# Sequence changes in an antibody Fv designed against a helix-hairpin-helix protein

The target (residues unprefixed) is a helix-hairpin-helix domain-containing protein from Limnohabitans sp.: MKHHFALGLMLAAFGSGAQTVDIAQAREIDLDGLRGLGPATTRRILEERERQPFRDWKDLMKRTPGMGPKKASQLSEQGLRVQGQTYPPSRAH

The starting Fv, numbered sequentially along its heavy (H:) and light (L:) chains, is: VH: EVKLVESGGGLVQPGGSLRLSCATSGFIFDDRRMAWVRQPPGKALEWLAFIRNEYKGETTDYSASVKGRFTISRDNSQSILYLQMNTLRAEDSATYYCARVGYFPGLGIYWGQGTLVTVSA VL: QVLMTQTPLSLPVSLGDQASISCRSSQSLLDSDGDNLLEWYLQKPGQSPKLLIYKASNRFSGVPDRFSGSGSGTDFTLKISRVEAEDLGVYYCFQELDNIGTFGGGTKLEIK

In silico complex, binder last:
Amino acid sequence: MKHHFALGLMLAAFGSGAQTVDIAQAREIDLDGLRGLGPATTRRILEERERQPFRDWKDLMKRTPGMGPKKASQLSEQGLRVQGQTYPPSRAH
Amino acid sequence: EVKLVESGGGLVQPGGSLRLSCATSGFIFDDRRMAWVRQPPGKALEWLAFIRNEYKGETTDYSASVKGRFTISRDNSQSILYLQMNTLRAEDSATYYCARVGYFPGLGIYWGQGTLVTVSA
Amino acid sequence: QVLMTQTPLSLPVSLGDQASISCRSSQSLLDSDGDNLLEWYLQKPGQSPKLLIYKASNRFSGVPDRFSGSGSGTDFTLKISRVEAEDLGVYYCFQELDNIGTFGGGTKLEIK
């Protein structure tokens, strides 16, 4: 849906109630709408997902140049999920 | 599961027209770049056209062999890809395939089984 | 439009042989990122083509490691280190520089 990431980008810059999307289901428009991703990074993510699904946040970060902990956290705050998990992943203490 | 099914092929006279359809399911159609490719019996594959996804404005590109005669289009609400073929010639006789294009450059991994077009007087 | 010249047109082999297929383009296929925009496909009789190699040298998932692609710019090679019966069929190279696609003429890999 073309509007929900554009709307989510406008809302999710600071909102914890931002709409979520798992990387496995994200469309090109969803990824391009995330603050901190450029078109080249979106293309790389989509290429890597098509080659092999992302297993977890560590895998996404490993296969995406320039995606460190700060960027992963920023993207997670905007609603991005990997296998349903936030970054950092929720774990028992 | 990803499915692509071409239809609308048949016998047509030179100068005639046909519209091919590619019914799709099992993926988010409006997010994918799509293609038409043909293969004359016993001959090499020939790429015909690309159409970009909805987000990229559904812009199109054509091979020189069909530009001006063929039109690729899509109905994102029905998840159907089309090829309108006008001013058909004998050399347009082929099996026509639709393909779901990969995110990396190229034609990707999902193709239909094809529909046969025969242009004969 | 980029012309793709593929050789040989027919490649008879015995099972277990190494096979080598050449593809030459009329223009460089390097993009601005340094990727060679060249794919290899296998089409078995009665089937749609299947992707083997993308960006000249990357094997797609599930493609056996006996397949390897190499080359850059205008000259590209697909090698099969030990041909198996399932590898028989017609191989095509494909490029899409500037969103205009071109296949090579095909190479039929067949038993001697």

All structures and outcomes described here are computed, and none is measured.

## L:p.Lys55Phe

Bearing L:p.Lys55Phe, the binder is predicted to bind less strongly than the parent sequence, here the starting design. L:Lys55, in CDR-L2, forms a salt bridge with the target's helical Glu47, whereas the uncharged phenylalanine finds no stable partner. The pose shifts, and the backbone of H:Tyr103 loses its hydrogen bond to Glu50.

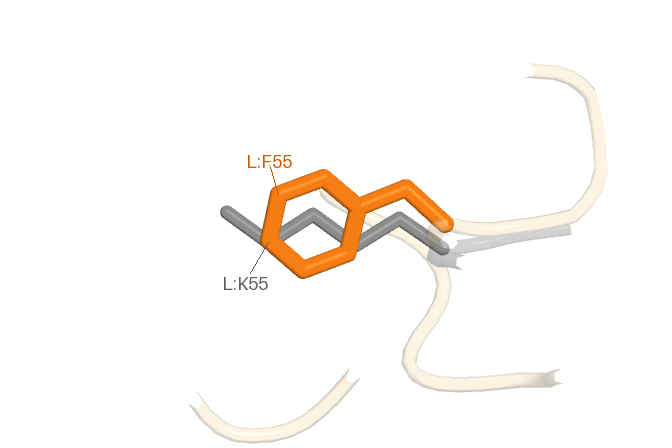
L:p.Lys55Phe, with the old binder laid onto the new pose (old side chain gray, new orange; target residues are blue, though none is near enough to appear here). Here and below, any dashes link polar atoms that lie close in one sampled model; the text counts only contacts that most of the models share.

## H:p.Asp30Ala

In the H:p.Asp30Ala mutant, the predicted interaction is probably weakened. H:Asp30, in CDR-H1, only grazes Arg27 in a target loop, and alanine makes no lasting contact. Neighbouring H:Asp31 also loses its hydrogen bond to the Glu28 backbone. A negative charge near Arg27 may help position CDR-H1.

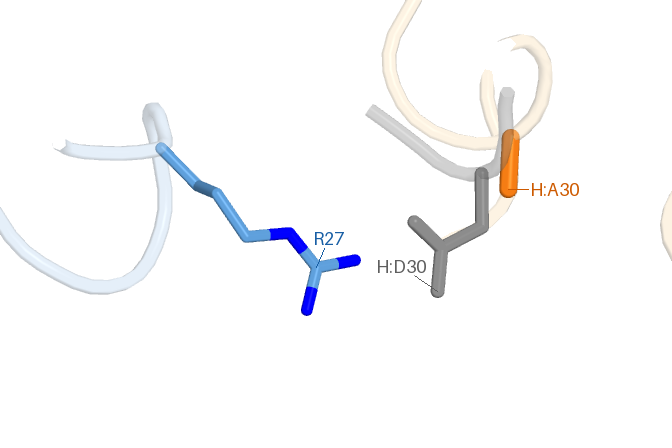
H:p.Asp30Ala beside target Arg27.

## H:p.Tyr55Leu/H:p.Phe104Leu

The H:p.Tyr55Leu/H:p.Phe104Leu mutant looks, in the model, like a far worse binder than the parent sequence. H:Tyr55, in CDR-H2, rests against helical Glu28, Ile29 and Asp32 and hydrogen-bonds to Asp32, while H:Phe104, in CDR-H3, lies against Glu47 and Glu50. With both rings replaced, no reliable pose emerges, and this mutant alone cannot apportion the loss.

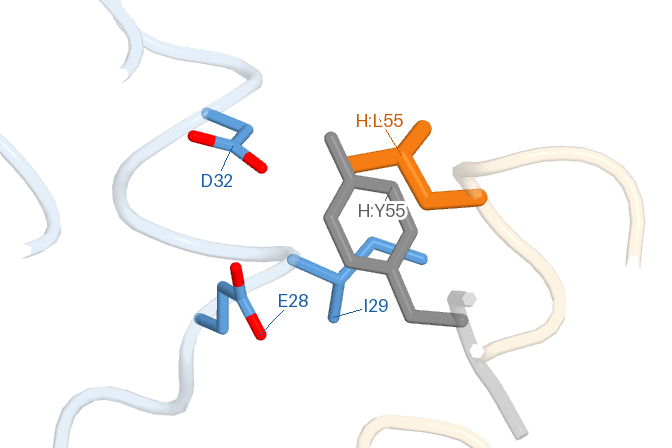
The H:p.Tyr55Leu change with target Glu28, Ile29 and Asp32.

## L:p.Lys55Pro

With L:p.Lys55Pro, the binder is expected to bind less strongly. Proline cannot reproduce the salt bridge to Glu47, and the binder's placement becomes uncertain. It may also distort CDR-L2, but the simplest explanation shared with phenylalanine is the missing positive charge.

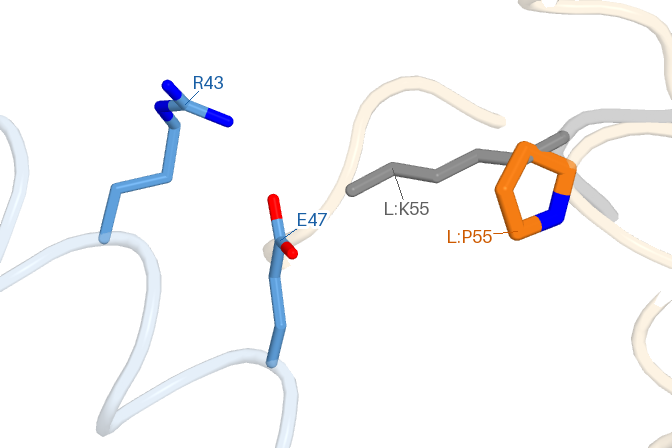
L:p.Lys55Pro laid onto the parent pose, with target Arg43 and Glu47.

## H:p.Asn53Asp

In the H:p.Asn53Asp mutant, the computed interaction is greatly weakened. H:Asn53, in CDR-H2, hydrogen-bonds to Glu28, while the mutant has no dependable pose. Aspartate is similar in size but exchanges an amide donor for a negative charge, which plausibly repels the glutamate.

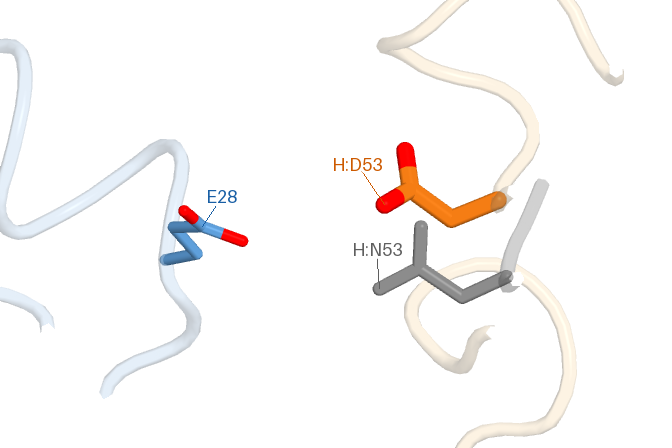
H:p.Asn53Asp beside target Glu28.

## H:p.Lys56His/H:p.Phe104Lys

The H:p.Lys56His/H:p.Phe104Lys mutant is modelled as a much poorer binder than the parent sequence, and cannot be placed with confidence. H:Lys56, in CDR-H2, lightly touches Glu28, and histidine is shorter and mostly neutral. Lysine at H:104 might seem suited to Glu47 and Glu50, but it removes the ring lying against them. Either change could be responsible.

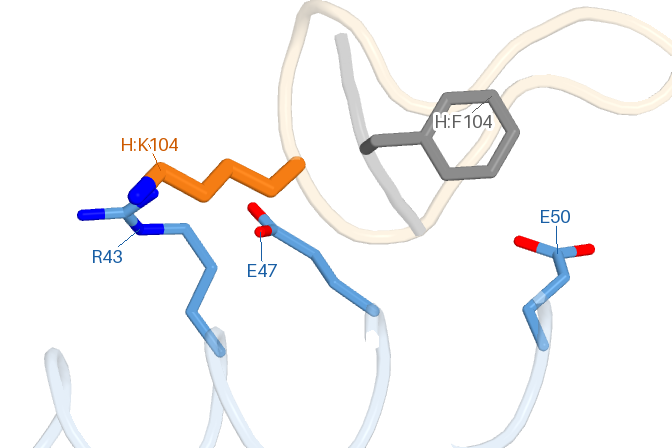
The H:p.Phe104Lys change laid onto the parent pose, with target Arg43, Glu47 and Glu50.

## H:p.Tyr55Leu

Carrying H:p.Tyr55Leu alone, the binder is predicted to bind far less strongly. No credible pose remains, so this change suffices for a loss like that of the earlier double mutant. Leucine is hydrophobic, but lacks both the flat ring that covers Glu28, Ile29 and Asp32 and the hydroxyl suited to bonding with Asp32.

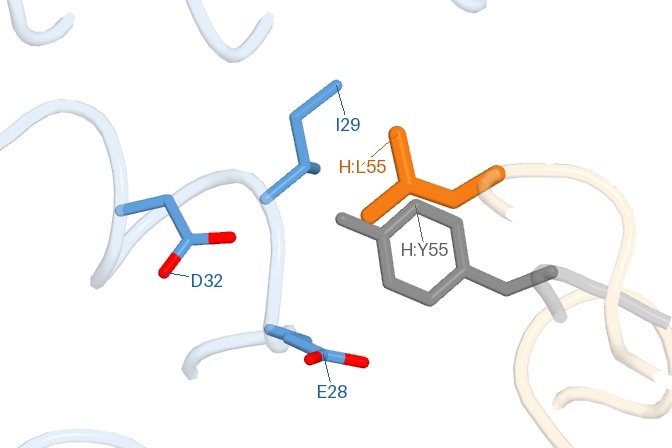
H:p.Tyr55Leu with target Glu28, Ile29 and Asp32.

## H:p.Tyr103Phe

In the H:p.Tyr103Phe mutant, the modelled interaction is sharply weakened and the pose is unresolved. H:Tyr103, in CDR-H3, sits against helical Leu46, Glu47 and Glu50, and its backbone hydrogen-bonds to Glu50. Phenylalanine retains both ring and backbone, so these contacts do not explain the result, which suggests a role for the hydroxyl.

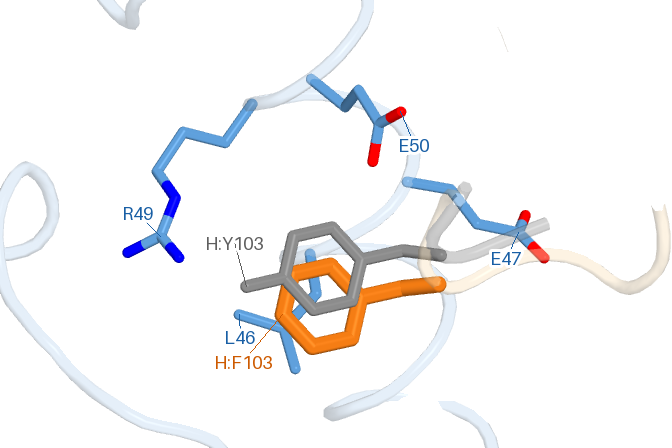
H:p.Tyr103Phe with target Leu46, Glu47, Arg49 and Glu50.

## H:p.Tyr55Asn/H:p.Phe104Leu

The H:p.Tyr55Asn/H:p.Phe104Leu mutant looks like a far worse binder than the parent sequence in the prediction, which yields no trustworthy pose. Asparagine can donate hydrogen bonds, but is probably too short to replace tyrosine across Glu28, Ile29 and Asp32. The ring against Glu47 and Glu50 is also gone, so the effects cannot be separated.

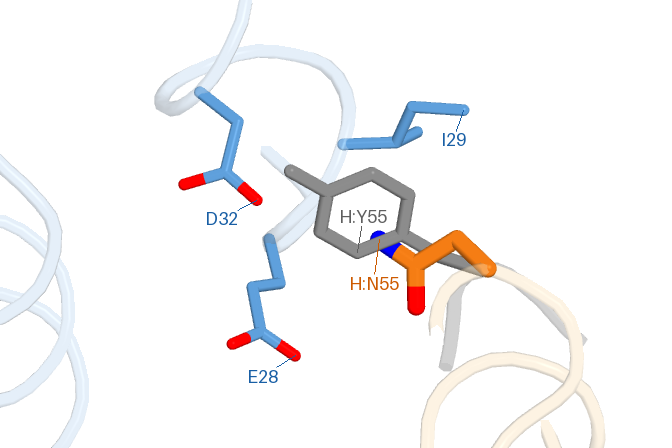
The H:p.Tyr55Asn change with target Glu28, Ile29 and Asp32.

## H:p.Gly102Arg/H:p.Tyr103Asn

Bearing H:p.Gly102Arg/H:p.Tyr103Asn, the binder is expected to bind much less strongly, and its position is ill defined. H:Gly102, in CDR-H3, just brushes Glu50. Arginine offers a complementary charge but may crowd the loop, while asparagine gives up the tyrosine's packing on Leu46, Glu47 and Glu50. Their individual contributions are unknown.

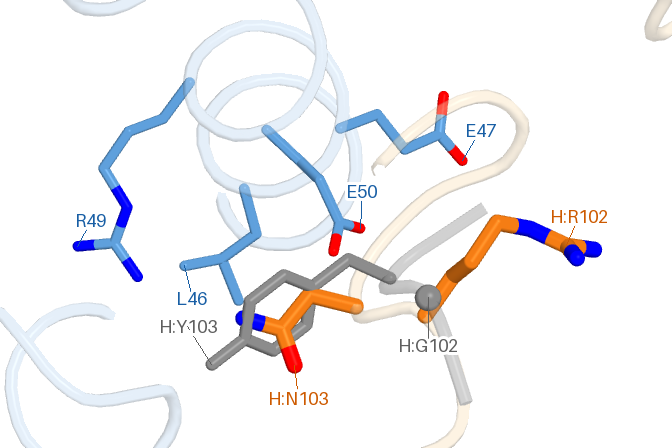
H:p.Gly102Arg/H:p.Tyr103Asn laid onto the parent pose, with target Leu46, Glu47, Arg49 and Glu50.

## H:p.Lys56Gln/H:p.Gly102Asn

In the H:p.Lys56Gln/H:p.Gly102Asn mutant, the predicted interaction is severely weakened, with no convincing pose. The original residues make only marginal contact, with Glu28 and Glu50 respectively, which hardly accounts for so large an effect. The loss of a positive charge near Glu28, or of glycine's backbone freedom, may contribute.

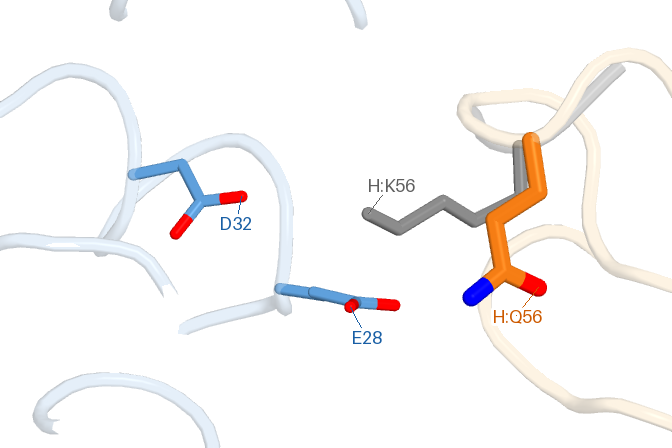
The H:p.Lys56Gln change laid onto the parent pose, with target Glu28 and Asp32.

## H:p.Arg32Glu/H:p.Lys56Thr

The H:p.Arg32Glu/H:p.Lys56Thr mutant is computed to be a far poorer binder than the parent sequence, and its pose is doubtful. H:Arg32, in CDR-H1, forms a salt bridge with Glu50, which glutamate would turn into a repulsion. Threonine removes the positive charge near Glu28. Both changes plausibly disfavor these acidic patches, though neither is tested alone.

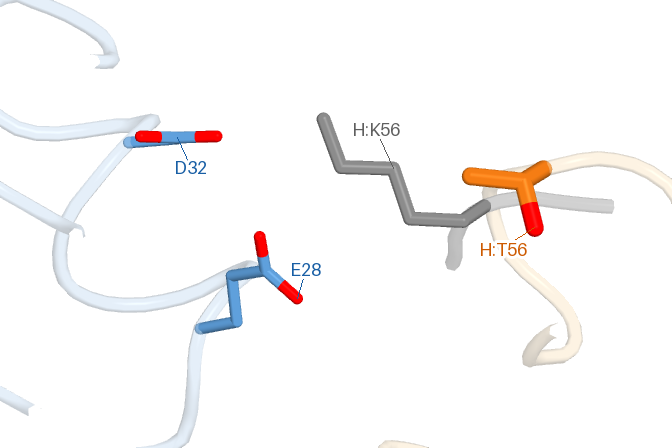
The H:p.Lys56Thr change laid onto the parent pose, with target Glu28 and Asp32.

## H:p.Tyr55Gly

With H:p.Tyr55Gly, the binder is predicted to bind far less strongly and is not reliably docked. Glycine leaves no side chain to cover Glu28, Ile29 and Asp32 or to bond with Asp32. Together with leucine and asparagine, it suggests that this site needs both tyrosine's breadth and its polar tip.

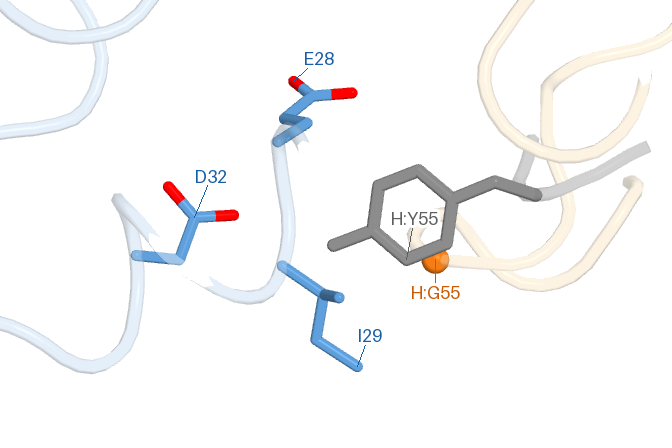
H:p.Tyr55Gly with target Glu28, Ile29 and Asp32.

## H:p.Tyr103Ile

In the H:p.Tyr103Ile mutant, the expected interaction is greatly weakened, and the model settles on no clear pose. Branched isoleucine replaces the ring lying on Leu46, Glu47 and Glu50. Since phenylalanine also fares badly, neither hydrophobicity nor aromaticity alone appears sufficient here.

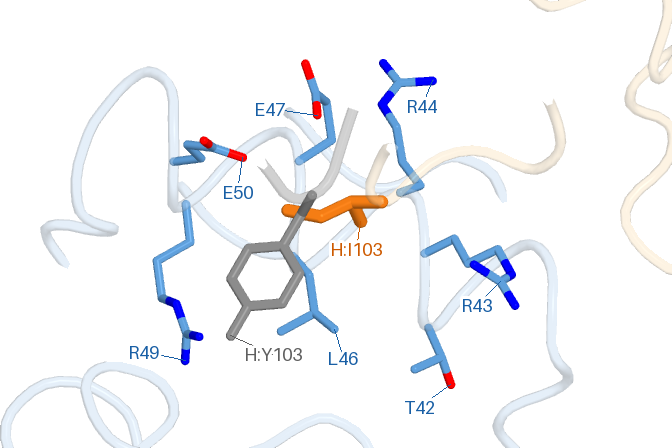
H:p.Tyr103Ile with target Thr42, Arg43, Arg44, Leu46, Glu47, Arg49 and Glu50.

## H:p.Ile28Leu/H:p.Arg52Gln

The H:p.Ile28Leu/H:p.Arg52Gln mutant looks, in the model, like a better binder and becomes the new parent sequence. H:Ile28, in CDR-H1, packs against Arg27, and leucine, branching farther from the backbone, also reaches Gln25 in the same target loop. H:52, in CDR-H2, has no persistent target contact as either residue, although an indirect effect is possible. Neither change can be credited alone.

The pose also shifts. H:Tyr103 stops packing on Glu50 and gains a hydrogen bond to Arg49, while H:Phe104 moves from Glu47 onto Arg43 and Leu46, which may offer its ring a more nonpolar surface.

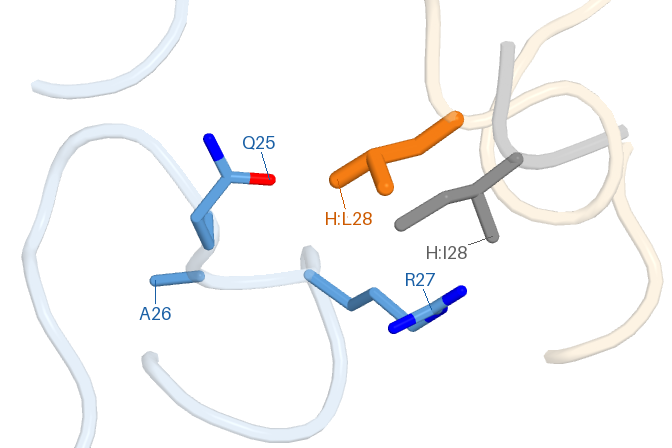
The H:p.Ile28Leu change with target Gln25, Ala26 and Arg27.

## L:p.Tyr54Lys

Bearing L:p.Tyr54Lys, the binder is predicted to bind more strongly than the new parent sequence, and the change is retained. L:Tyr54, a framework residue beside CDR-L2, packs against the target's Arg51, whereas lysine makes only glancing contact with Glu47. L:Asp33, in CDR-L1, regains the salt bridge to Arg43 seen in the starting design. That pairing and the added positive charge near Glu47 may outweigh the lost packing.

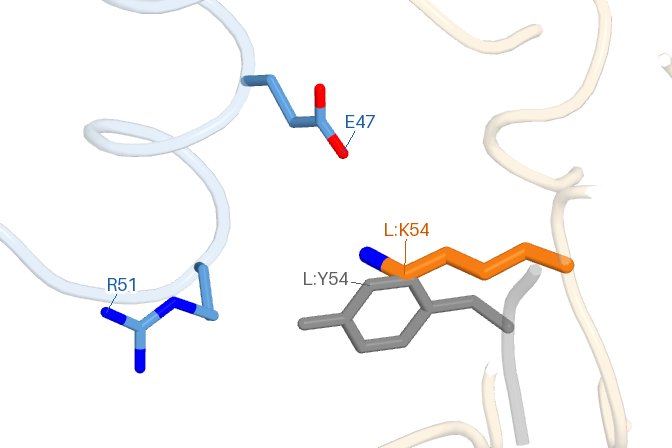
L:p.Tyr54Lys with target Glu47 and Arg51.

## The resulting design

The best design overall carries H:p.Ile28Leu/H:p.Arg52Gln/L:p.Tyr54Lys. It is predicted to bind far better than the starting design, with a confidently modelled interface.

Its sequence is: VH: EVKLVESGGGLVQPGGSLRLSCATSGFLFDDRRMAWVRQPPGKALEWLAFIQNEYKGETTDYSASVKGRFTISRDNSQSILYLQMNTLRAEDSATYYCARVGYFPGLGIYWGQGTLVTVSA VL: QVLMTQTPLSLPVSLGDQASISCRSSQSLLDSDGDNLLEWYLQKPGQSPKLLIKKASNRFSGVPDRFSGSGSGTDFTLKISRVEAEDLGVYYCFQELDNIGTFGGGTKLEIK

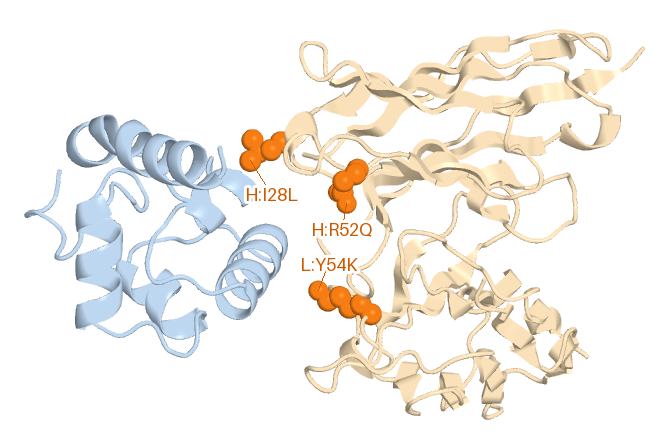
The whole final complex, with the target pale blue, the binder pale orange and side chains that differ from the start as orange spheres.

## What the predictions favor

Around the target's Gln25 to Asp32, the predictions favor tyrosine at H:55, covering Glu28 and Ile29 and bonding to Asp32, and a neutral hydrogen-bond donor at H:53, facing Glu28. In the final model, H:Leu28 packs on Gln25 and Arg27, H:Asp31 bonds to the Glu28 backbone despite their like charges, and salt bridges join H:Asp30 to Arg27 and H:Lys56 to Glu28.

Along the helix from Arg43 to Glu50, they favor aromatic packing surrounded by complementary charges. H:Tyr103 contacts Leu46 and Arg49, H:Phe104 covers Arg43 and Leu46, and H:Leu107 rests on Glu47. H:Arg32 and H:Arg100 pair with Glu50, L:Lys55 with Glu47, and L:Asp33 with Arg43, while lysine is preferred to tyrosine at L:54.

The predictions disfavor replacing H:Tyr55 or H:Tyr103, even conservatively in the latter case, placing an acid at H:53, and removing the charge at L:55 or, less certainly, at H:30. H:Arg32, H:Lys56, H:Gly102 and H:Phe104 also seem worth keeping, although they are changed only in combination and their individual importance remains uncertain.